The target is a FaeA-like family protein from Enterobacterales.

Target sequence: MENRKNSTQPSQTDQVFNVISKLCTVQEMQMAPPPESWPSTRDVAEQCDFTIYKARYLLLKLTDSGLVMVTPSPVKNSLRWYK

Starting antibody Fv, numbered sequentially along each chain: VH: QVQLPESGPRLVKPSETLSLTCSVSGESFSPRTNDETWIRQHPGKGLEWIGNIFYDGDMSYSPSLKTRLTISIDTSKNQFYLRLNSATAADTAVYYCARLTLLKSSDGQVAFAMDVWGQGTTVTVSS VL: DIVMTQSPLSLPVTPGEPASISCRSSQSLDEDNGDTTLDWYLQKPGQSPQLLIYLVENRFSGVPDRFSGSGSGTYFTLKISRVEAEDVGVYYCMQLNHEPFTFGQGTKVEIK

Co-folded model of the target and the binder:
């Protein structure tokens, strides 16, 4: 059995990055929108069909690599993420 | 040095609620990268994961305890709470809280691990 | 749930002797992003558990280099190249890939 079907799918980290890029791109690149409008961990988890744990883990990995920003504390009862 | 002492009543009667507090102290606590985990160890047995609470306020619970379990956080006090309703003798254990944090390896990989553990508190459920 | 099975459950060793502990998962712990969140913890007598190894093979700060981890997929190994008296205790593997997080049964290492 080959894994060709699986090799054409983005990694879980890429899926999260694509989702956060999509959620942020709906807003134009004139100015960073206010943090209240940034995606929450739950928004990302639901779009990726991941658990909150998985989404948080992958978002923190992306933040460590400098590809995603996170609010220093919860905004509207959740950490907020931006590309 | 981060410390996570557990506290709460050590004797609980059957059918009552087991309640514990984990108090986080020391520098280096970062709400963005630090979550809390509850682990228990029955007498003479191994370790059992009970649940997590993430700084986001979301929780996850062991399926075997989910219907009786509440984990919560007070970020202003850096305190984490465990409540286990309808206690039975099977809940007698040493209860640990542990910091769930993102560690970075020397080659730049990252992963969650429980890097700091409390000293544990023994809870006995008995009439 | 991912079941973690350790072998052996009891490991008496002579000081200076190597030791090897295996941990098998009921399903692969390899993720498509390359992350395999498999940890090793040591509980010394009368103490809380302490982290030894994270991400299969990475030693936590302060852990001696006589400890090494390896493995992939469903099979993982902790090795102690030369066991010392302070290494006695119960060793647990744990997976943090998928909730519920699960531990192996533990391996009790003792000096014989």
């Amino acid at each position: 059995m080959e894994n060709r079907k699986n090799s054409t799918q983005p990694s879980q980290t890429d899926q999260v990055f694509n989702v956060i890029s999509k959620l942020c791109t709906v807003q134009e690149m004139q100015m960073a929108p206010p943090p209240e409008s940034w995606p929450s961990t739950r928004d990302v988890a639901e779009q990726c069909d991941f658990t909150i744990y998985k989404a948080r883990y992958l978002l923190l990995k992306l933040t460590d690599s400098g590809l995603v920003m996170v609010t220093p504390s919860p905004v509207k009862n959740s950490l907020r993420w931006y590309k | 040095q981060v410390q996570l002492p557990e506290s709460g009543p050590r004797l609980v009667k059957p059918s009552e609620t087991l309640s514990l507090t984990c108090s986080v102290s020391g520098e280096s606590f970062s709400p963005r990268t630090n979550d809390e985990t509850w682990i228990r160890q029955h007498p003479g047995k191994g370790l059992e994961w009970i649940g997590n609470i993430f700084y986001d306020g979301d929780m996850s619970y062991s399926p075997s305890l989910k219907t009786r379990l509440t984990i919560s956080i007070d970020t202003s006090k850096n305190q984490f709470y465990l409540r286990l309703n309808s206690a039975t003798a099977a809940d007698t254990a040493v209860y640990y809280c542990a910091r769930l944090t993102l560690l970075k390896s020397s080659d730049g990989q990252v992963a969650f691990a429980m890097d700091v553990w409390g000293q544990g508190t023994t809870v006995t459920v008995s009439s | 749930d991912i079941v973690m099975t350790q072998s052996p459950l009891s490991l008496p060793v002579t000081p200076g002797e190597p030791a090897s502990i295996s941990c098998r998962s009921s399903q692969s712990l390899d993720e498509d992003n390359g992350d395999t969140t498999l940890d090793w913890y040591l509980q010394k007598p009368g103490q809380s558990p302490q982290l030894l190894i994270y991400l299969v093979e990475n030693r936590f700060s302060g852990v001696p280099d006589r400890f090494s981890g390896s493995g992939s997929g469903t099979y993982f190994t902790l090795k102690i190249s030369r066991v010392e008296a302070e290494d006695v205790g119960v060793y647990y593997c744990m997976q943090l890939n998928h909730e519920p997080f699960t531990f192996g049964q533990g391996t009790k290492v003792e000096i014989k």

The structures and binding effects described here are computed predictions rather than measurements.

## Variant 1: heavy 32

Heavy Arg32→His, in CDR-H1, is predicted to be harmless but brings no gain. Histidine keeps arginine's contact with target Val70 while losing the backbone hydrogen bond to target Arg56, so that bond appears dispensable. The parent sequence stays.

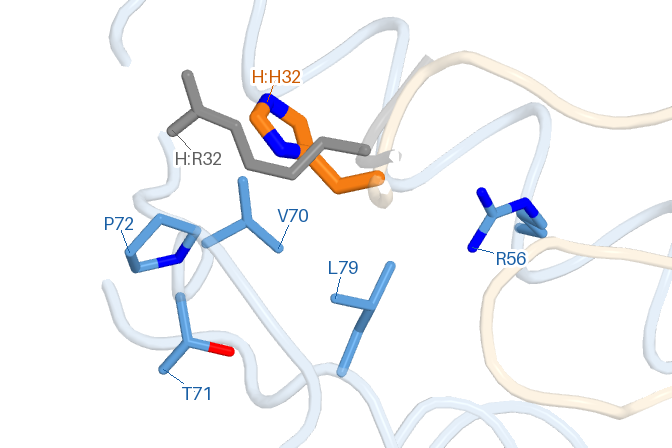
Heavy Arg32→His near target Arg56 and Val70, with the old side chain gray, the new one orange and target residues blue. Only one of the repeated predictions is pictured each time, with dashes for its possible hydrogen bonds; the text counts only contacts that most of the models share.

## Variant 2: heavy 55

Heavy Tyr55→Arg, in CDR-H2, leaves predicted affinity about the same. Both side chains only graze target Arg56 and Pro74, which probably explains the indifference to charge. Arginine is not kept.

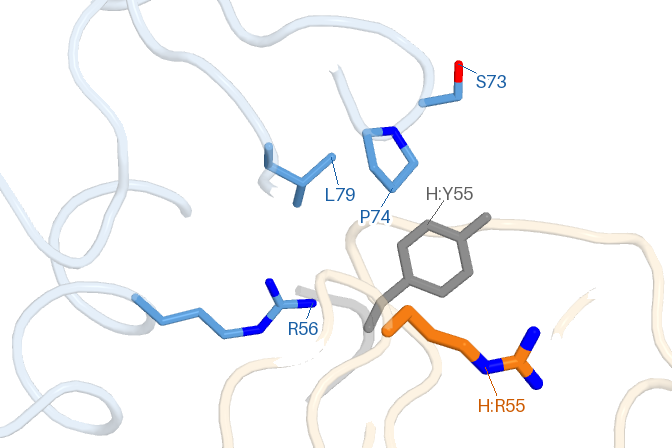
Heavy Tyr55→Arg beside target Arg56 and Pro74.

## Variant 3: heavy 35

Heavy Asp35→Ala, in CDR-H1, is expected to enhance affinity. The aspartate forms a salt bridge with target Arg56, whereas alanine makes no lasting contact. Heavy Asp58 takes over, leaving target Arg42 to pair with Arg56. Heavy Asp56 also reaches target Pro74 and light Glu99 meets target Thr51, although heavy Phe54 loses target Ile52.

Removing a salt bridge may pay when a neighbor can replace it and the surrounding loops then fit better. This variant becomes the parent sequence.

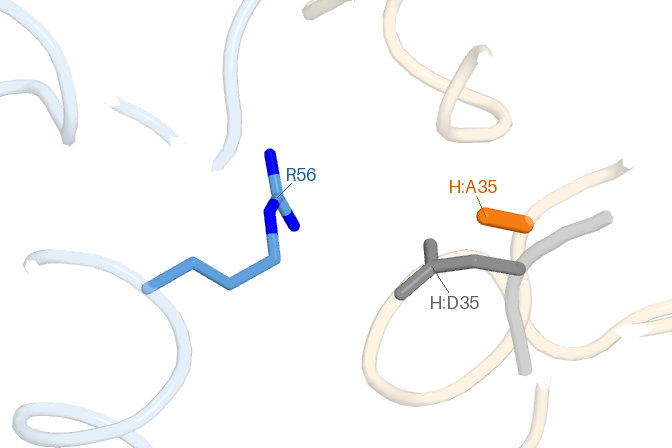
Heavy Asp35→Ala with target Arg56.

## Variant 4: heavy 32 and light 33

Heavy Arg32→Ile + light Asn33→Asp is predicted to be advantageous. Isoleucine extends the contact at target Val70 to Pro72, a nonpolar patch suited to a branched hydrocarbon. In CDR-L1, asparagine only brushes the target, while aspartate hydrogen bonds to target Ser11 and Thr13, including the Thr13 backbone. A carboxylate is a good acceptor for such hydroxyl and amide groups. Either replacement could supply the gain, and both are carried forward.

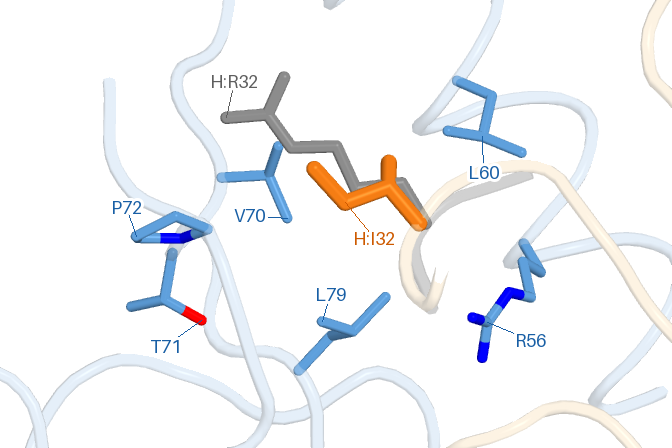
Heavy Arg32→Ile near target Val70 and Pro72.

## Variant 5: heavy 59

With heavy Met59→Thr, the model finds binding about as likely as before. Neither residue at this CDR-H2 position holds a contact with the target, and methionine stays.

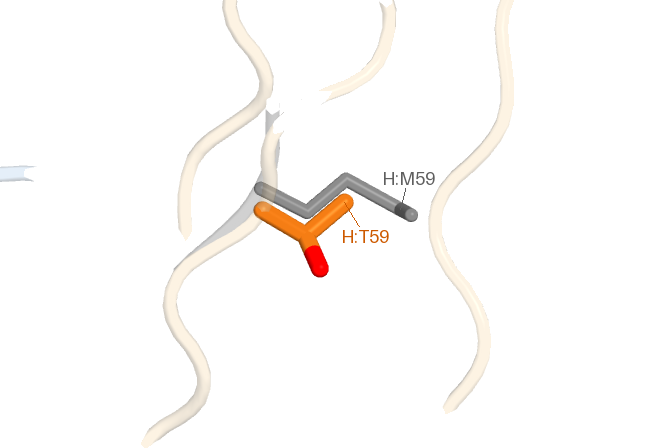
Heavy Met59→Thr, with no target residue close enough to draw.

## Variant 6: heavy 32 and light 101

Heavy Ile32→Trp + light Phe101→Met is predicted to be very damaging. Tryptophan retains target Val70 and Pro72, adds Leu60 and Leu79, and bonds through its backbone to Arg56. However, methionine in CDR-L3 loses phenylalanine's contact with target Tyr53. CDR-H3 also loosens: heavy Leu102 leaves target Leu60, and heavy Val110 and Phe112 lose interactions with target Tyr57.

The bulky indole may displace its neighbors, or the missing phenyl ring may matter more. Neither replacement is kept.

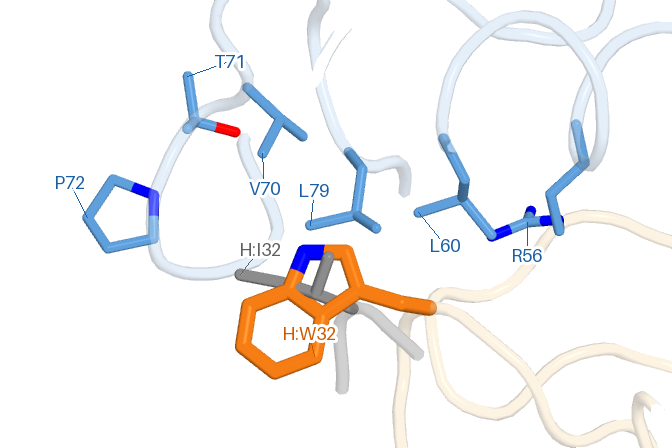
Heavy Ile32→Trp among target Leu60, Val70, Pro72 and Leu79.

## Variant 7: heavy 32 and 60, light 33

Heavy Ile32→Phe + heavy Ser60→Val + light Asp33→Thr is far inferior by the score. Phenylalanine spreads onto target Thr71 and Leu79, and valine in CDR-H2 settles against target Tyr53. Threonine, however, loses aspartate's hydrogen bonds to target Ser11 and Thr13, and the light Leu96 backbone releases Tyr53. The added nonpolar contact plausibly fails to repay the lost polar bonds, though no replacement is isolated. The parent sequence stands.

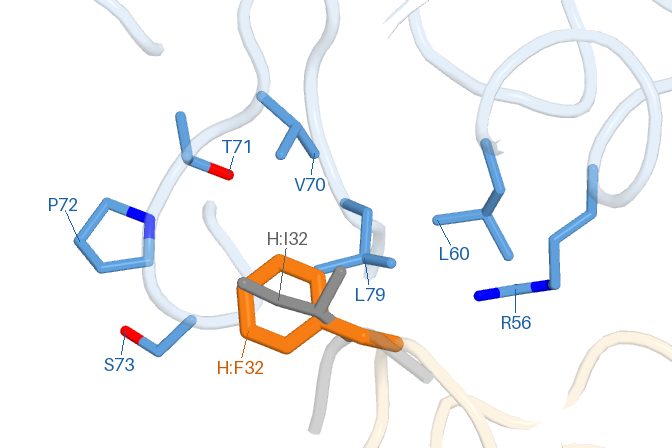
Heavy Ile32→Phe near target Val70, Thr71, Pro72 and Leu79.

## Variant 8: heavy 32, 54 and 58

Heavy Ile32→Leu + heavy Phe54→Leu + heavy Asp58→Asn is expected to reduce affinity sharply. The antibody shifts on the target. Heavy Leu32 trades target Val70 and Pro72 for Leu60 and a backbone bond to Arg56, while heavy Leu54 keeps target Tyr53 and Arg56 and adds Ile52. Neutral heavy Asn58 bonds to target Ser78 but cannot maintain the salt bridge with Arg56.

Heavy Asp56 also loses target Pro74, Ser78 and Leu79. Even conservative replacements can together unseat a loop, and these are discarded.

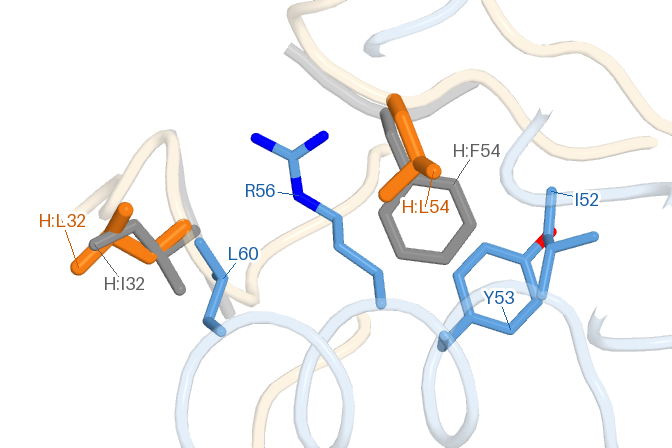
Heavy Ile32→Leu + heavy Phe54→Leu near target Ile52, Tyr53, Arg56 and Leu60, with the old binder laid onto the new pose.

## Variant 9: heavy 31 and light 33

Heavy Pro31→Ala + light Asp33→Phe makes binding much less likely, by the model. Proline's faint CDR-H1 contacts disappear, and phenylalanine, which cannot reproduce aspartate's hydrogen bonds to target Ser11 and Thr13, finds no stable partner. The pose changes, taking heavy Ile32 away from target Val70 and Pro72. Losing either the polar anchor or proline's rigidity could be responsible. Both original residues stay.

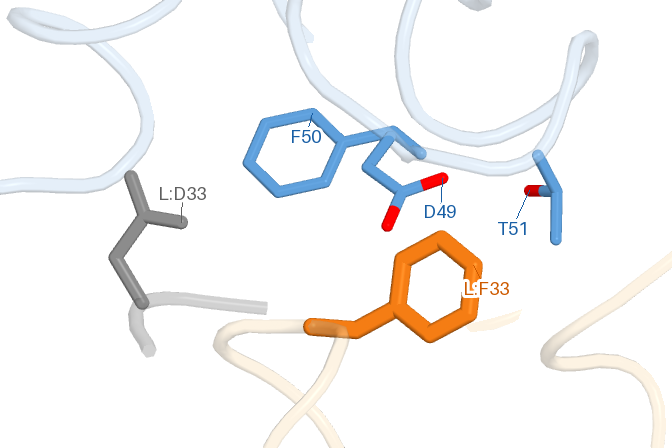
Light Asp33→Phe with target Asp49, Phe50 and Thr51, the old binder being laid onto the new pose.

## Variant 10: light 35

Light Asp35→Asn, in CDR-L1, is predicted to be severely harmful. The amide removes a negative charge but preserves the hydrogen bond to target Tyr57, so the local contacts do not explain the loss. Farther away, heavy Ile32 slides from target Val70 and Pro72 to Leu60 and Leu79, and heavy Asp58 leaves target Ile52. The cost may lie in this wider rearrangement. Aspartate is retained.

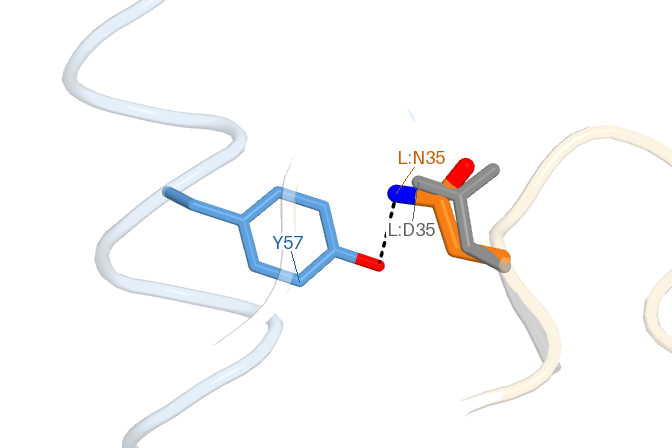
Light Asp35→Asn beside target Tyr57, with the old binder laid onto the new pose.

## Variant 11: light 34

Light Gly34→Asn is predicted to be tolerated, without benefit. Glycine has no steady partner, while asparagine hydrogen bonds to target Gln12 and lies against Tyr57. There is evidently room for a side chain in this part of CDR-L1, but new contacts need not mean a net gain. The parent sequence is unchanged.

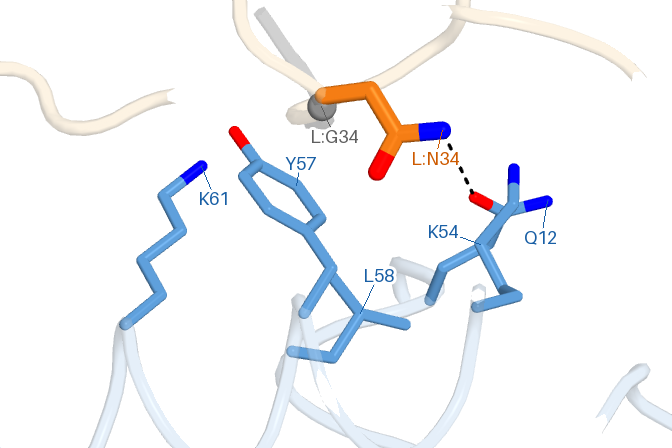
Light Gly34→Asn near target Gln12 and Tyr57.

## Variant 12: heavy 55 and 110, light 34

Heavy Tyr55→Leu + heavy Val110→Leu + light Gly34→Val is superior by the score. Heavy 55 stays clear of the target before and after. In CDR-H3, heavy Leu110 preserves valine's backbone bond to target Tyr57 and its contacts with Lys61 and Asp64. Light Val34 adds a nonpolar surface against the Tyr57 ring.

Elsewhere, heavy Pro31 reaches target Pro74, heavy Ile32 reaches target Leu79 and light Glu31 bonds to target Gln12, while light Leu96 loses its backbone bond to target Tyr53. Covering Tyr57 is a plausible source of the gain, but credit cannot be divided. All three replacements enter the parent sequence.

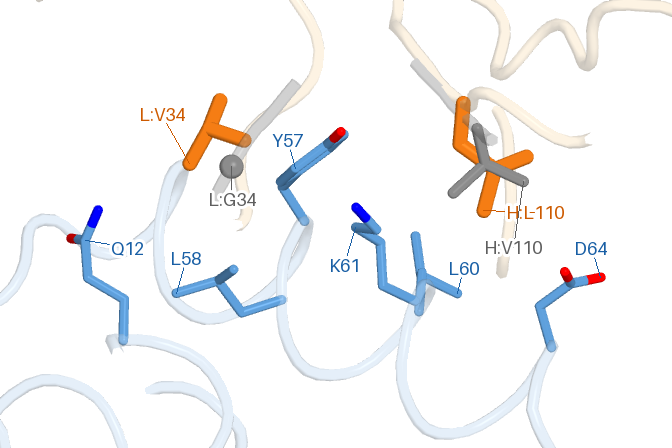
Heavy Val110→Leu + light Gly34→Val around target Tyr57, Lys61 and Asp64.

## Variant 13: heavy 101

Heavy Thr101→Ser has little predicted effect. Although it lies in CDR-H3, neither side chain engages the target, and the lost methyl group seems unimportant. Threonine stays.

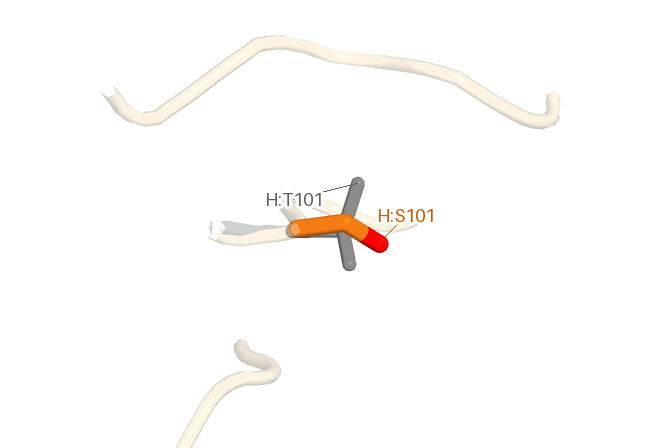
Heavy Thr101→Ser, with no target residue near enough to show.

## Variant 14: heavy 107 and light 57

Heavy Asp107→Arg + light Glu57→Ser is predicted to be harmless. These CDR-H3 and CDR-L2 positions lack stable target contacts with either set of residues, which may be why a substantial change in charge makes so little difference. Neither is adopted.

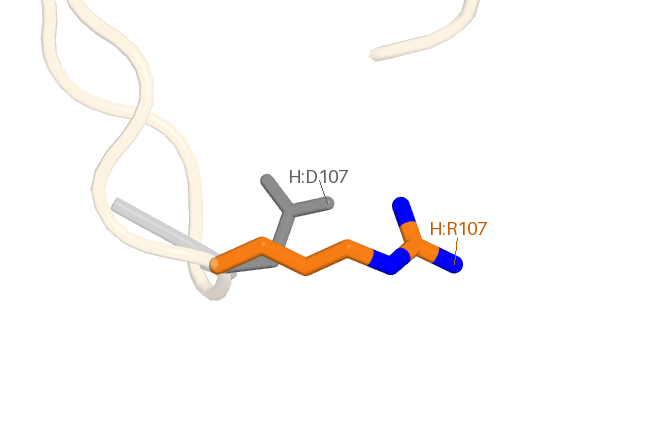
Heavy Asp107→Arg, with no target residue within drawing range.

## Variant 15: light 32

Light Asp32→Ser, in CDR-L1, scores about level with the parent sequence. The hydrogen bond to target Gln12 comes from the binder's backbone, so serine supplies it just as aspartate does. Serine is not carried forward.

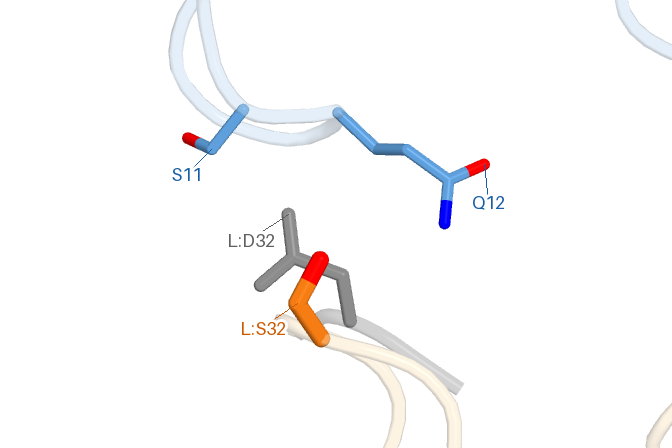
Light Asp32→Ser beside target Ser11 and Gln12.

## Variant 16: heavy 111, light 34 and 35

Heavy Ala111→Leu + light Val34→Asn + light Asp35→Tyr is expected to reduce affinity greatly. Heavy 111, in CDR-H3, only skims target Tyr57 in either form. Light Asn34 exchanges valine's packing against Tyr57 for a backbone hydrogen bond. Light Tyr35 rests on target Tyr53, Lys54 and Tyr57, but gives up aspartate's hydrogen bonds to Tyr57 and its salt bridge with Lys61 in this parent sequence.

Light Asp32 and Asp33 also lose contacts with target Gln12 and Thr13, respectively. A large ring may disturb this polar loop, though its effect is not isolated. The variant is dropped.

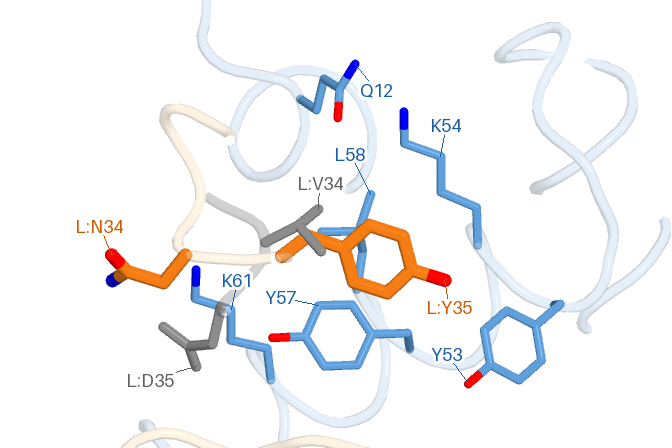
Light Asp35→Tyr + light Val34→Asn near target Tyr53, Lys54, Tyr57 and Lys61.

## Variant 17: heavy 60 and 112, light 35

Heavy Ser60→Ile + heavy Phe112→Tyr + light Asp35→Ser is predicted to be tolerated, with no net gain. Isoleucine makes firmer contact with target Tyr53. Heavy Tyr112 keeps Tyr53 but loses target Tyr57 and Leu60, while heavy Leu102 and Leu110 move against Tyr57. Serine retains the hydrogen bonds to Tyr57 without the salt bridge to target Lys61.

Gains may offset losses here. A charge at light 35 is thus not essential in every setting, so charge alone is an uncertain explanation for variant 10. The parent sequence is kept.

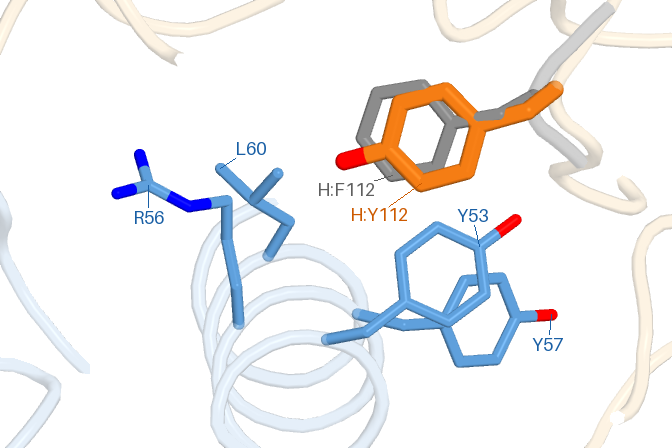
Heavy Phe112→Tyr among target Tyr53, Tyr57 and Leu60.

## Variant 18: light 32 and 96

Light Asp32→Ser + light Leu96→Gly leaves expected affinity essentially unchanged. This time serine loses the backbone bond and only brushes target Arg4 and Gln12. In CDR-L3, leucine and glycine are both marginal neighbors of target Tyr53. Both positions appear peripheral, and neither replacement is kept.

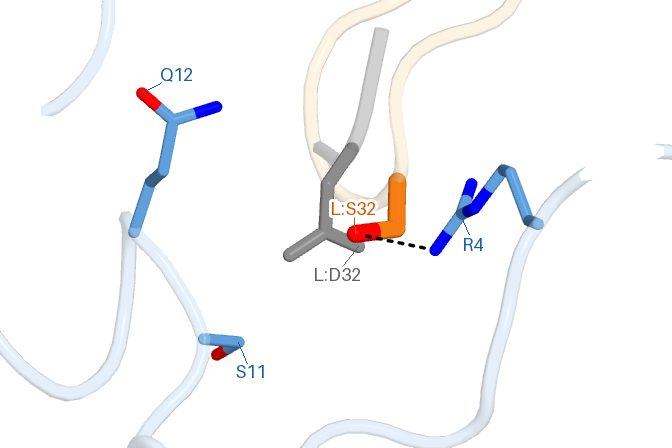
Light Asp32→Ser near target Arg4, Ser11 and Gln12.

## What the predictions favor

The best design is variant 12, carrying heavy Arg32→Ile + heavy Asp35→Ala + heavy Tyr55→Leu + heavy Val110→Leu + light Asn33→Asp + light Gly34→Val. It is predicted to bind far better than the starting antibody, with moderate confidence in the modelled interface.

Final sequence: VH: QVQLPESGPRLVKPSETLSLTCSVSGESFSPITNAETWIRQHPGKGLEWIGNIFLDGDMSYSPSLKTRLTISIDTSKNQFYLRLNSATAADTAVYYCARLTLLKSSDGQLAFAMDVWGQGTTVTVSS VL: DIVMTQSPLSLPVTPGEPASISCRSSQSLDEDDVDTTLDWYLQKPGQSPQLLIYLVENRFSGVPDRFSGSGSGTYFTLKISRVEAEDVGVYYCMQLNHEPFTFGQGTKVEIK

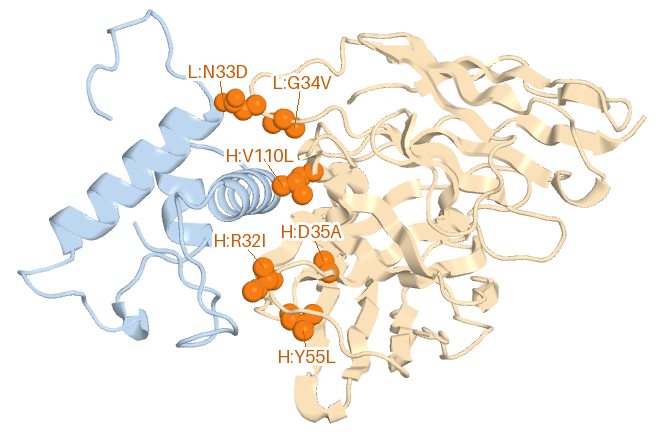
The whole final complex, with the target pale blue, the binder pale orange and side chains that differ from the start as orange spheres.

The predictions favor nonpolar cover over target Tyr53, Tyr57 and Leu60, supplied by aromatic heavy Phe54, heavy Phe112 and light Phe101, and by aliphatic heavy Leu102 and light Val34. Heavy Leu110 adds a backbone bond to Tyr57. The target patch at Val70, Pro72 and Leu79 suits isoleucine at heavy 32.

Around this core, the models favor well-placed charges. Heavy Asp56 and Asp58 pair with target Arg56, with alanine preferred to another aspartate at heavy 35. Heavy Lys104 meets target Asp64, and light Glu31 meets target Lys54. Light Asp33 accepts hydrogen bonds from target Ser11 and Thr13, while light 35 suits aspartate, or serine in one combination, bonding to Tyr57.

The predictions argue against asparagine at light 35. Less certainly, because these came in combinations, they disfavor aromatic rings at heavy 32 or light 33 and 35, and giving up light Asp33, light Phe101 or heavy Asp58. Extra contact at one position is best avoided when it pulls the other loops off the target.